Student: What surface does this nanobody cover on its target, a MarR family transcriptional regulator from Hyphomicrobiales?

Target: MQEATHESRPVTETAAGPDSHEEKWPLLERPGFLARRLHQIHVSLFSERCAEFRITPLQYSLLSALSELEEADQTRLARAVALDRTTTTGALKRLEIRGLLRRVTSDRDRRSQACRMTPEGEILLRAMEASVRAAHEATVESLSSTEQATLIALLKRAVAAHEDRLASGMPSA

Starting nanobody: QVQLVESGGGLVQPGRSLRLSCAASGYDISGFYMAWYRQAPGKQRELVASITSSGSTYYADSVKGRFTISRDNGKNTVYLQMNSLKPEDTAVYYCNVGAGEYWGQGTQVTVSS

Here is the predicted structure of the unmutated complex.
């Protein structure tokens, strides 16, 4: 691969004719691509720092959401972690098998069950706190404290602008 | 292929001490979250103590100040030192690795006068 090399450098001024210069849009300047790349880096660091717990980032997010919500069905959890229902259901099943959450009958919808954390799940979240913080800190460690605060604020604002899409969540089954 | 073997249980009088051991084989425990659970007859299994790879510990309120979890990575073993034992500590004690992934067979602890 590296023997068939071409220099992968930012394209900054190479294609500028007088009237065509603003139409170039390198992949590395696109916020969607950068967000995906940063997420991939975070997942890798999370896996390294949290390996001892045998909990994936998705599983951690579900447990965290459930801790905040206290009791939630699969649809609400899928929306809280911004994932589709099928993926969420599979992850919840695996967490249940491990004894980290349990199913309860929901008064709101007899055809669906809500989830609650077990005491073991709550204790696990607490035990993971330092490792999870370290993974997040490592993800953005090349930025100054001020730059990290700015990044978080800008990401929050960009995400909040699409609140209607997030509130709708995944399609209902 | 993971095998966790608990030992050190037995019958003791209230106020006495026991040290439980959990020896692992086929698996290096040095980088893993480890725990002791117990289950009394007719009761739900409960988490007693846990320890992270960095040494941070958790204890159930019922055992705080009396029990100490530790690990010896050189011996691939986790310990539970149980002091000031009470009849309420009577249970089968289980070693666990990886937050519910692998379980030992258990060792009986009976505290009675």
């Amino acid at each position: 691969m590296q023997e068939a090399t071409h220099e992968s450098r930012p394209v900054t001024e190479t294609a500028a004719g007088p009237d065509s210069h603003e139409e170039k849009w390198p992949l590395l300047e696109r916020p969607g691509f950068l967000a995906r790349r940063l997420h991939q880096i975070h997942v890798s660091l999370f896996s390294e720092r949290c390996a001892e717990f045998r909990i994936t980032p998705l599983q951690y997010s579900l447990l965290s959401a459930l801790s905040e919500l206290e009791e939630a069905d699969q649809t609400r959890l899928a929306r809280a972690v911004a994932l589709d229902r099928t993926t969420t259901t599979g992850a919840l099943k695996r967490l249940e098998i491990r004894g980290l959450l349990r199913r309860v009958t929901s008064d709101r919808d007899r055809r669906s069950q809500a989830c609650r954390m077990t005491p073991e799940g709550e204790i696990l979240l607490r035990a993971m706190e330092a490792s999870v913080r370290a993974a997040h800190e490592a993800t953005v460690e090349s930025l100054s404290s001020t730059e990290q605060a700015t990044l978080i604020a800008l990401l929050k604002r960009a995400v909040a602008a699409h609140e209607d899409r997030l509130a709708s969540g995944m399609p209902s089954a | 292929q993971v095998q966790l073997v608990e030992s050190g249980g037995g019958l003791v009088q209230p106020g006495r001490s026991l040290r439980l051991s959990c020896a692992a084989s086929g698996y290096d425990i040095s980088g893993f979250y480890m725990a002791w659970y117990r289950q009394a007859p007719g009761k739900q299994r409960e988490l007693v103590a846990s320890i992270t790879s960095s040494g941070s510990t958790y204890y159930a309120d019922s055992v705080k100040g009396r029990f100490t979890i530790s690990r010896d990575n050189g011996k691939n073993t986790v310990y539970l030192q149980m002091n000031s034992l009470k009849p309420e500590d009577t249970a089968v004690y289980y070693c666990n690795v990886g937050a519910g992934e692998y379980w030992g067979q258990g060792t009986q602890v009976t505290v009675s006068s």

Tutor: A mostly helical patch, where hydrophobic Phe53, Ile123, Leu124 and Ala127 lie among charged Glu52, Arg54, Arg98 and Glu120. Numbering is sequential along each chain, not an antibody scheme, and mutations are always the binder's. All structures and binding effects here are computed estimates, untested by experiment.

Student: What do Gly31Lys, Tyr33Trp and Tyr58Glu do?

Tutor: This mutant is expected to be a far weaker binder, with no reliable pose. Originally, Tyr33 in CDR1 lies against the target's Glu52, Phe53, Leu124 and Ala127, and Tyr58 in CDR2 against its Ile123. Tryptophan may crowd that patch, and glutamate suits isoleucine poorly.

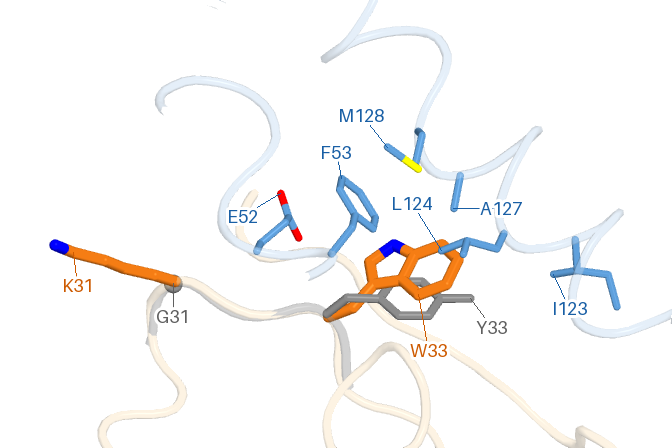
Tyr33Trp and Gly31Lys overlaid on the earlier pose near target Glu52, Phe53 and Leu124, with old side chains gray, new ones orange and target residues blue. These views use one predicted model apiece and draw its polar contacts as dashes; the text counts only contacts that most of the models share.

Student: And Tyr33Met, Thr52His and Ala99Met?

Tutor: They are predicted to destabilize the complex severely, leaving its arrangement uncertain. Thr52 normally meets the target's Phe53, and Ala99 in CDR3 its Leu124; larger replacements may not fit. The starting design stays.

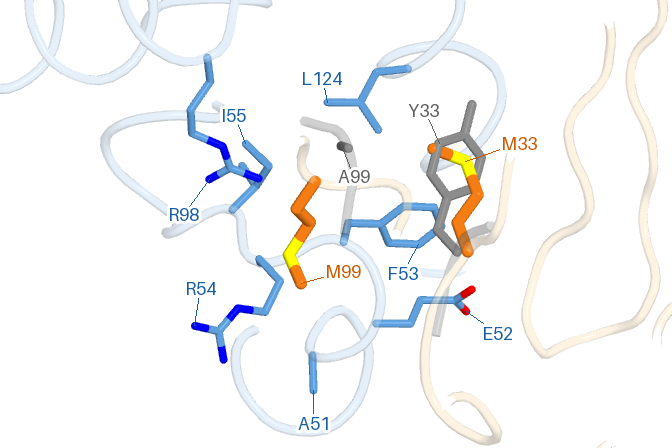
Tyr33Met and Ala99Met overlaid on the earlier pose near target Phe53, Arg98 and Leu124.

Student: What about Gly31Lys with Tyr59Phe?

Tutor: The pair is expected to enhance affinity, making this the best design so far. The contacts don't explain why: position 31 only grazes the target's Glu52 before and after, and neither residue at 59 touches the target consistently.

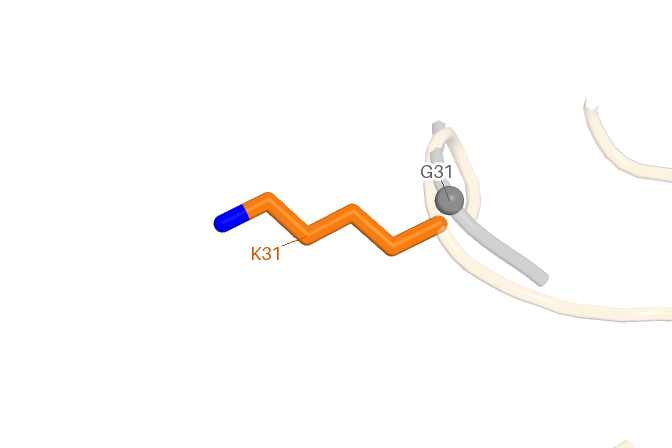
Gly31Lys, with no target residue near enough to draw.

Student: Suppose we add Phe32Leu and Ala99Val.

Tutor: A large loss of affinity is expected, and no dependable pose emerges. Phe32 starts out against the target's Glu52 and Arg54, while Ala99's backbone hydrogen-bonds to its Arg98. Branched valine might disturb that close approach.

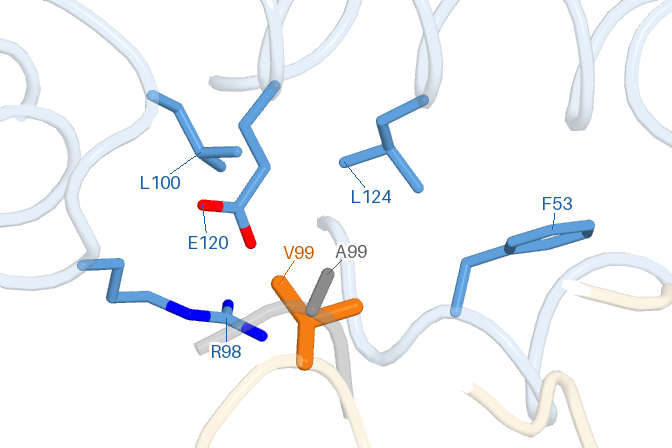
Ala99Val near target Arg98, Glu120 and Leu124.

Student: How about Gly100Glu and Glu101Asp?

Tutor: They are predicted to be harmful. The salt bridge to the target's Arg54 moves from position 101 to Glu100, leaving Asp101 skimming its Ile97. Tyr58 gains the target's Arg126 and Ala127, but Ala99 loses its Leu124. Relocating the charge may cost CDR3 some packing.

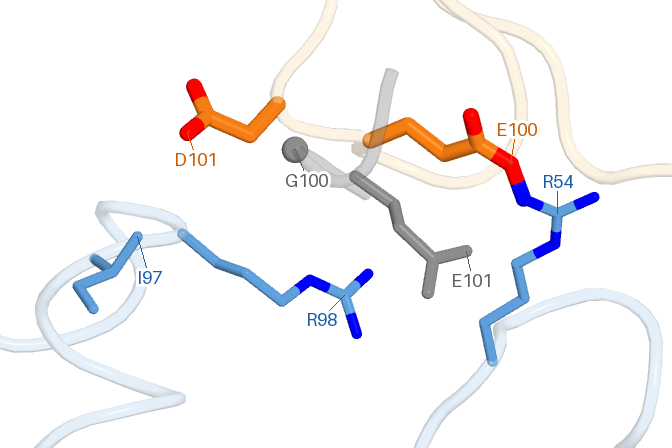
Glu101Asp and Gly100Glu near target Arg54, Ile97 and Arg98.

Student: What happens with Tyr33Gln and Tyr58Leu?

Tutor: Predicted affinity drops sharply, and the binder cannot be placed with confidence. Two rings that cover the target's Phe53, Leu124 and Ile123 disappear, and polar glutamine is probably a poor cover for hydrophobic surface.

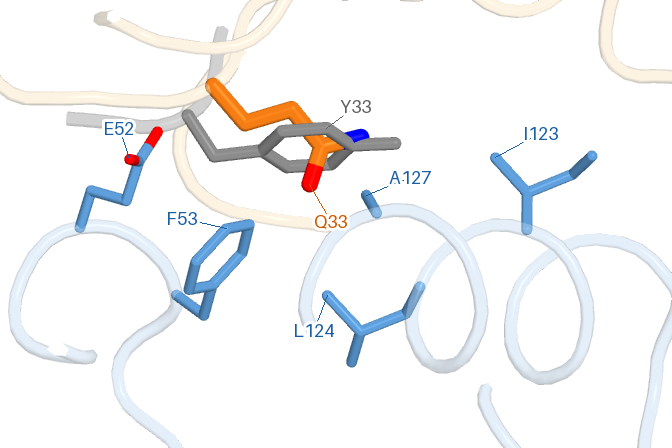
Tyr33Gln near target Glu52, Phe53 and Leu124.

Student: And Tyr33Phe, Ser53Arg and Gly98Ala?

Tutor: The combination is predicted to be very harmful, with no settled pose. Ser53 in CDR2 hydrogen-bonds to the target's Glu52, and Gly98's backbone to its Arg98. Arginine complements glutamate in charge but may be too long here, though any of these mutations could contribute.

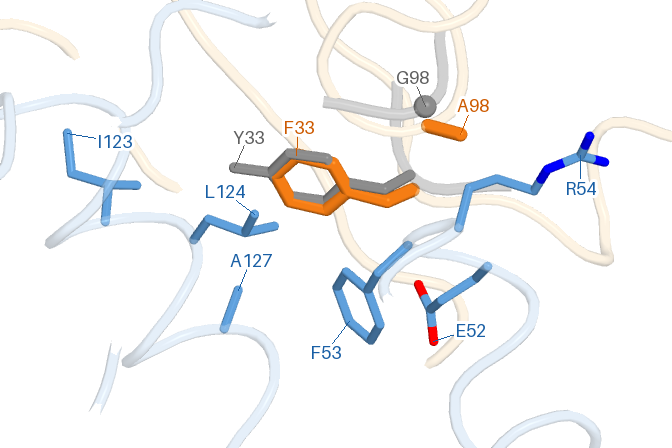
Tyr33Phe and Gly98Ala near target Phe53, Arg54 and Leu124.

Student: Then Tyr33Leu with Thr52Leu?

Tutor: We expect a much weaker binder, again without a trustworthy pose. Both original residues touch the target's Phe53. Leucine is hydrophobic, but its shape may substitute for neither a flat ring nor a compact threonine.

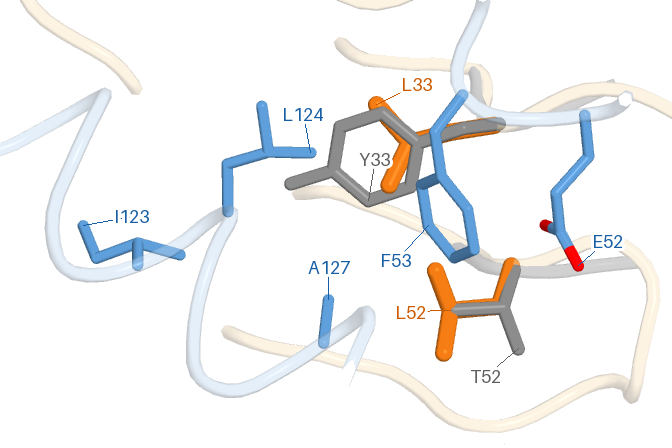
Tyr33Leu and Thr52Leu overlaid on the earlier pose near target Glu52, Phe53 and Ala127.

Student: What comes of Tyr58Phe, Gly98Phe and Gly100Ser?

Tutor: These are predicted to stabilize the complex, and become part of the best design so far. Phe98 puts a ring against the target's Glu120, Ile123 and Leu124, where glycine offers no side chain, and its backbone now bonds to Arg54 as well as Arg98. Phe58 keeps the target's Ile123, and Ser100 is marginal. The pose shifts: framework Tyr37 gains a hydrogen bond to the target's Glu120, while Ala99 leaves Leu124 and Glu101 trades packing on Arg54 for Ile97. Burial of the new ring is a plausible, unisolated cause.

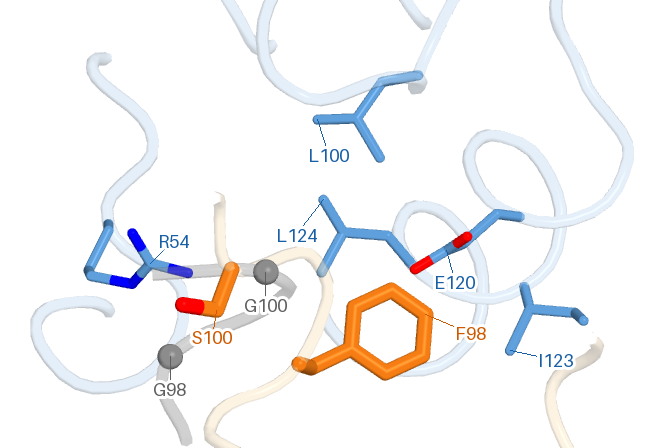
Gly98Phe and Gly100Ser near target Arg54, Glu120, Ile123 and Leu124, with the old binder overlaid on the new pose.

Student: From there, Thr52Phe and Phe98Met?

Tutor: They are expected to reduce affinity greatly, and the pose becomes unreliable. A ring at 52 may crowd the target's Phe53, while flexible methionine may cover its Ile123 and Leu124 less well.

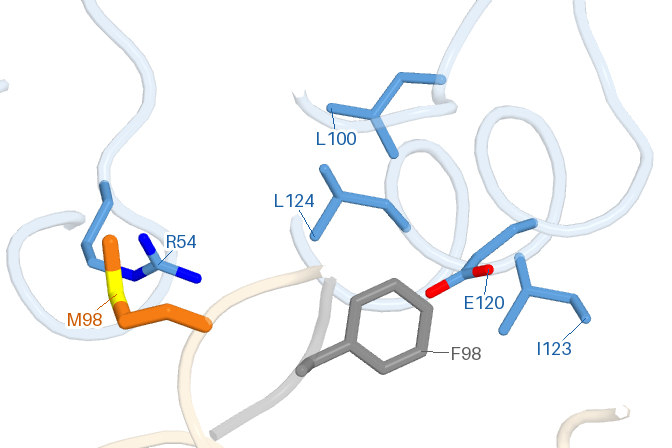
Phe98Met overlaid on the earlier pose near target Glu120, Ile123 and Leu124.

Student: What about Tyr33Trp, Ala99Glu and Glu101Leu?

Tutor: Strong destabilization is predicted, with no clear pose. Ala99's backbone by now bonds to the target's Arg54, Arg98 and Glu120, so glutamate may be cramped or repelled by Glu120. Tryptophan again enlarges position 33, and leucine replaces the glutamate beside the target's Ile97.

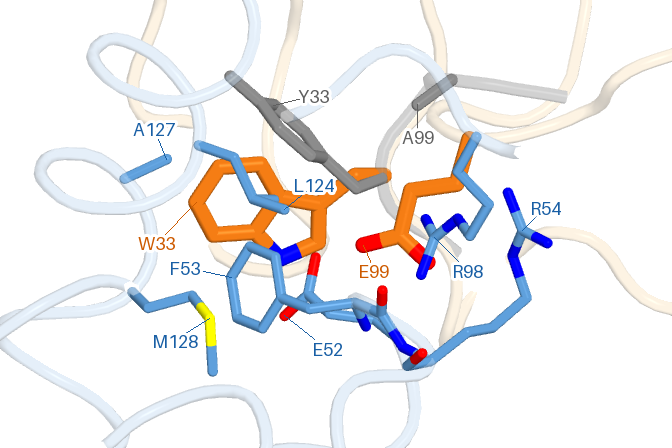
Ala99Glu and Tyr33Trp overlaid on the earlier pose near target Phe53, Arg54 and Arg98.

Student: And Ser53Asn, Phe58Ser and Phe98Leu?

Tutor: This mutant is expected to bind far more weakly, and its placement is unresolved. It removes both rings on the target's Ile123 and alters the serine bonded to its Glu52, so packing and hydrogen bonding may both suffer.

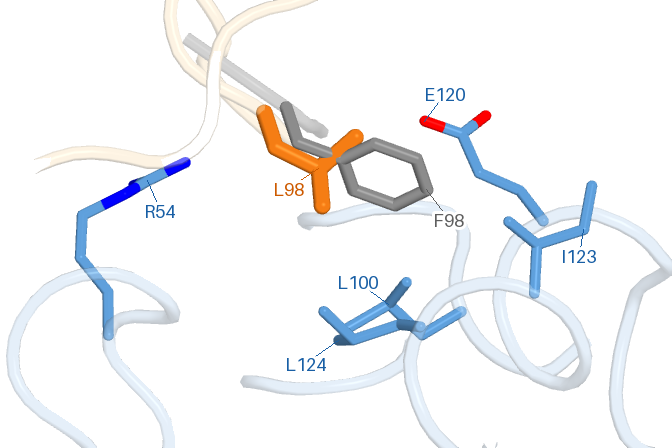
Phe98Leu overlaid on the earlier pose near target Glu120, Ile123 and Leu124.

Student: How do Phe32Val, Tyr33Phe and Ala99Gly fare?

Tutor: They are expected to give a stronger binder, the new best design so far. Phe33 keeps the target's Glu52, Phe53 and Ala127, loses Leu124 and makes a backbone hydrogen bond to Glu52. Position 32 remains peripheral, and Gly99 gives up alanine's backbone bonds. Phe58 moves from the target's Ile123 to Arg126 and Ala127, Phe98 loses Ile123 and Arg98, and framework Leu47 gains Glu120. These trades don't obviously explain the gain, but Tyr33Phe evidently can be accommodated, despite its earlier showing.

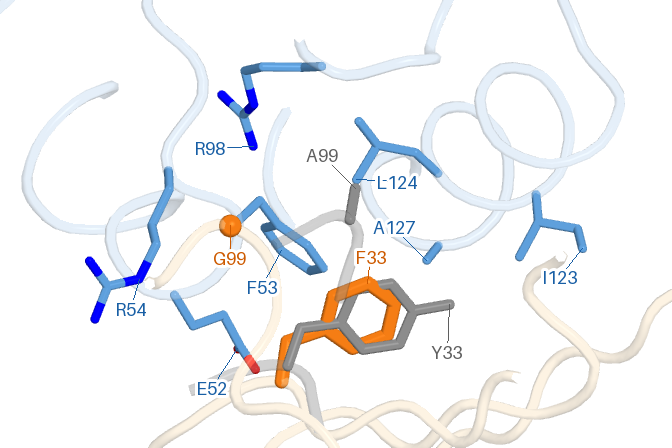
Tyr33Phe and Ala99Gly near target Glu52, Phe53, Arg54 and Arg98.

Student: Now Thr52Leu, Val97Leu and Gly99Leu?

Tutor: The prediction is very harmful, with no credible pose. Each side chain grows: 52 against the target's Phe53, and 97 and 99 at the fringe of its Arg54. Crowding is a reasonable guess.

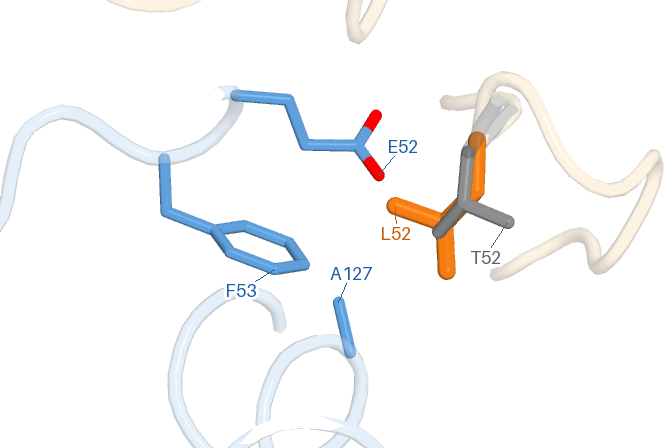
Thr52Leu near target Glu52, Phe53 and Ala127.

Student: What of Phe33Tyr, Phe58Tyr and Phe59Leu?

Tutor: Affinity is expected to fall steeply, although a pose persists. Tyr33 matches phenylalanine's contacts, Tyr58 returns from the target's Arg126 and Ala127 to Ile123, position 59 loses its faint contacts, and Leu47 loses the target's Glu120. Such modest changes hardly account for so large a drop.

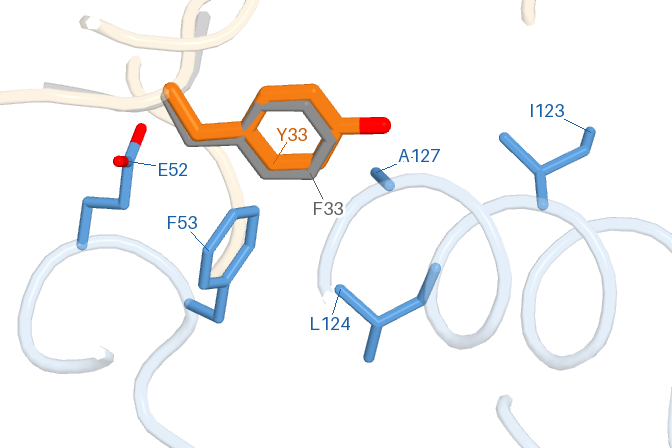
Phe33Tyr near target Glu52, Phe53 and Ala127.

Student: And Phe33Leu, Phe98Ile and Ser100Lys?

Tutor: They are predicted to destabilize the complex badly, leaving no convincing pose. Both rings touching the target's Phe53 become aliphatic, and lysine brings positive charge near its Arg54; either could hurt.

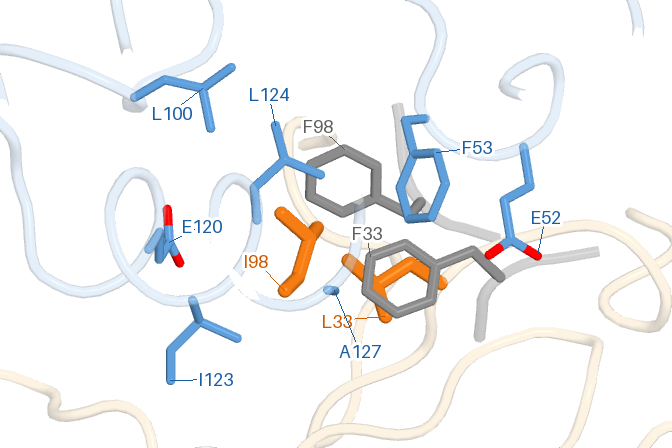
Phe98Ile and Phe33Leu near target Phe53, Glu120 and Leu124.

Student: What do Phe33Asn, Thr52Val and Phe59Leu give?

Tutor: A much weaker binder is expected, with its pose in doubt. Small, polar asparagine probably cannot cover the target's Phe53 and Ala127. Valine keeps threonine's size beside Phe53 but lacks its hydroxyl, and position 59 is only an edge contact.

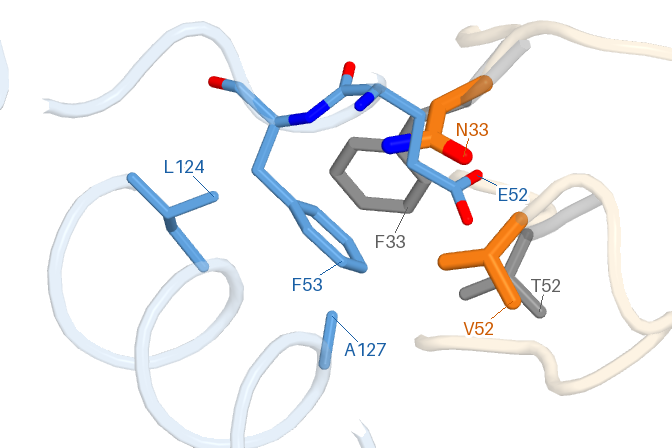
Phe33Asn and Thr52Val overlaid on the earlier pose near target Glu52, Phe53 and Ala127.

Student: Which design comes out best overall?

Tutor: The one carrying Gly31Lys, Phe32Val, Tyr33Phe, Tyr58Phe, Tyr59Phe, Gly98Phe, Ala99Gly and Gly100Ser. It is predicted to bind far more strongly than the start, with a confidently modelled interface.

Final nanobody: QVQLVESGGGLVQPGRSLRLSCAASGYDISKVFMAWYRQAPGKQRELVASITSSGSTFFADSVKGRFTISRDNGKNTVYLQMNSLKPEDTAVYYCNVFGSEYWGQGTQVTVSS

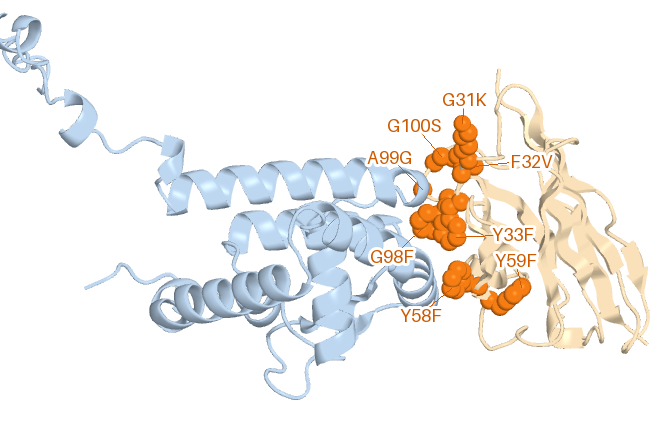
The final complex, with the target pale blue, the binder pale orange and side chains that differ from the start as orange spheres.

Student: So what does this target want from a binder?

Tutor: The predictions favor phenylalanine at binder positions 33, 98 and 58: the first on the target's Glu52, Phe53 and Ala127, the second on Phe53, Glu120 and Leu124, the third on Arg126 and Ala127. Around them, they favor compact Thr52 against the target's Phe53, Ser53 hydrogen-bonding to its Glu52, Tyr37 hydrogen-bonding to its Glu120, and Leu47 against its Glu120 and Ile123. Backbone bonds from 33 to the target's Glu52 and from 98 to its Arg54 complete the interface.

They disfavor swapping those rings for aliphatic or polar side chains, tryptophan at 33, larger residues at 52 or 53, and anything bigger than alanine at 99. Since the mutations always come in groups, each preference is an inference from combinations.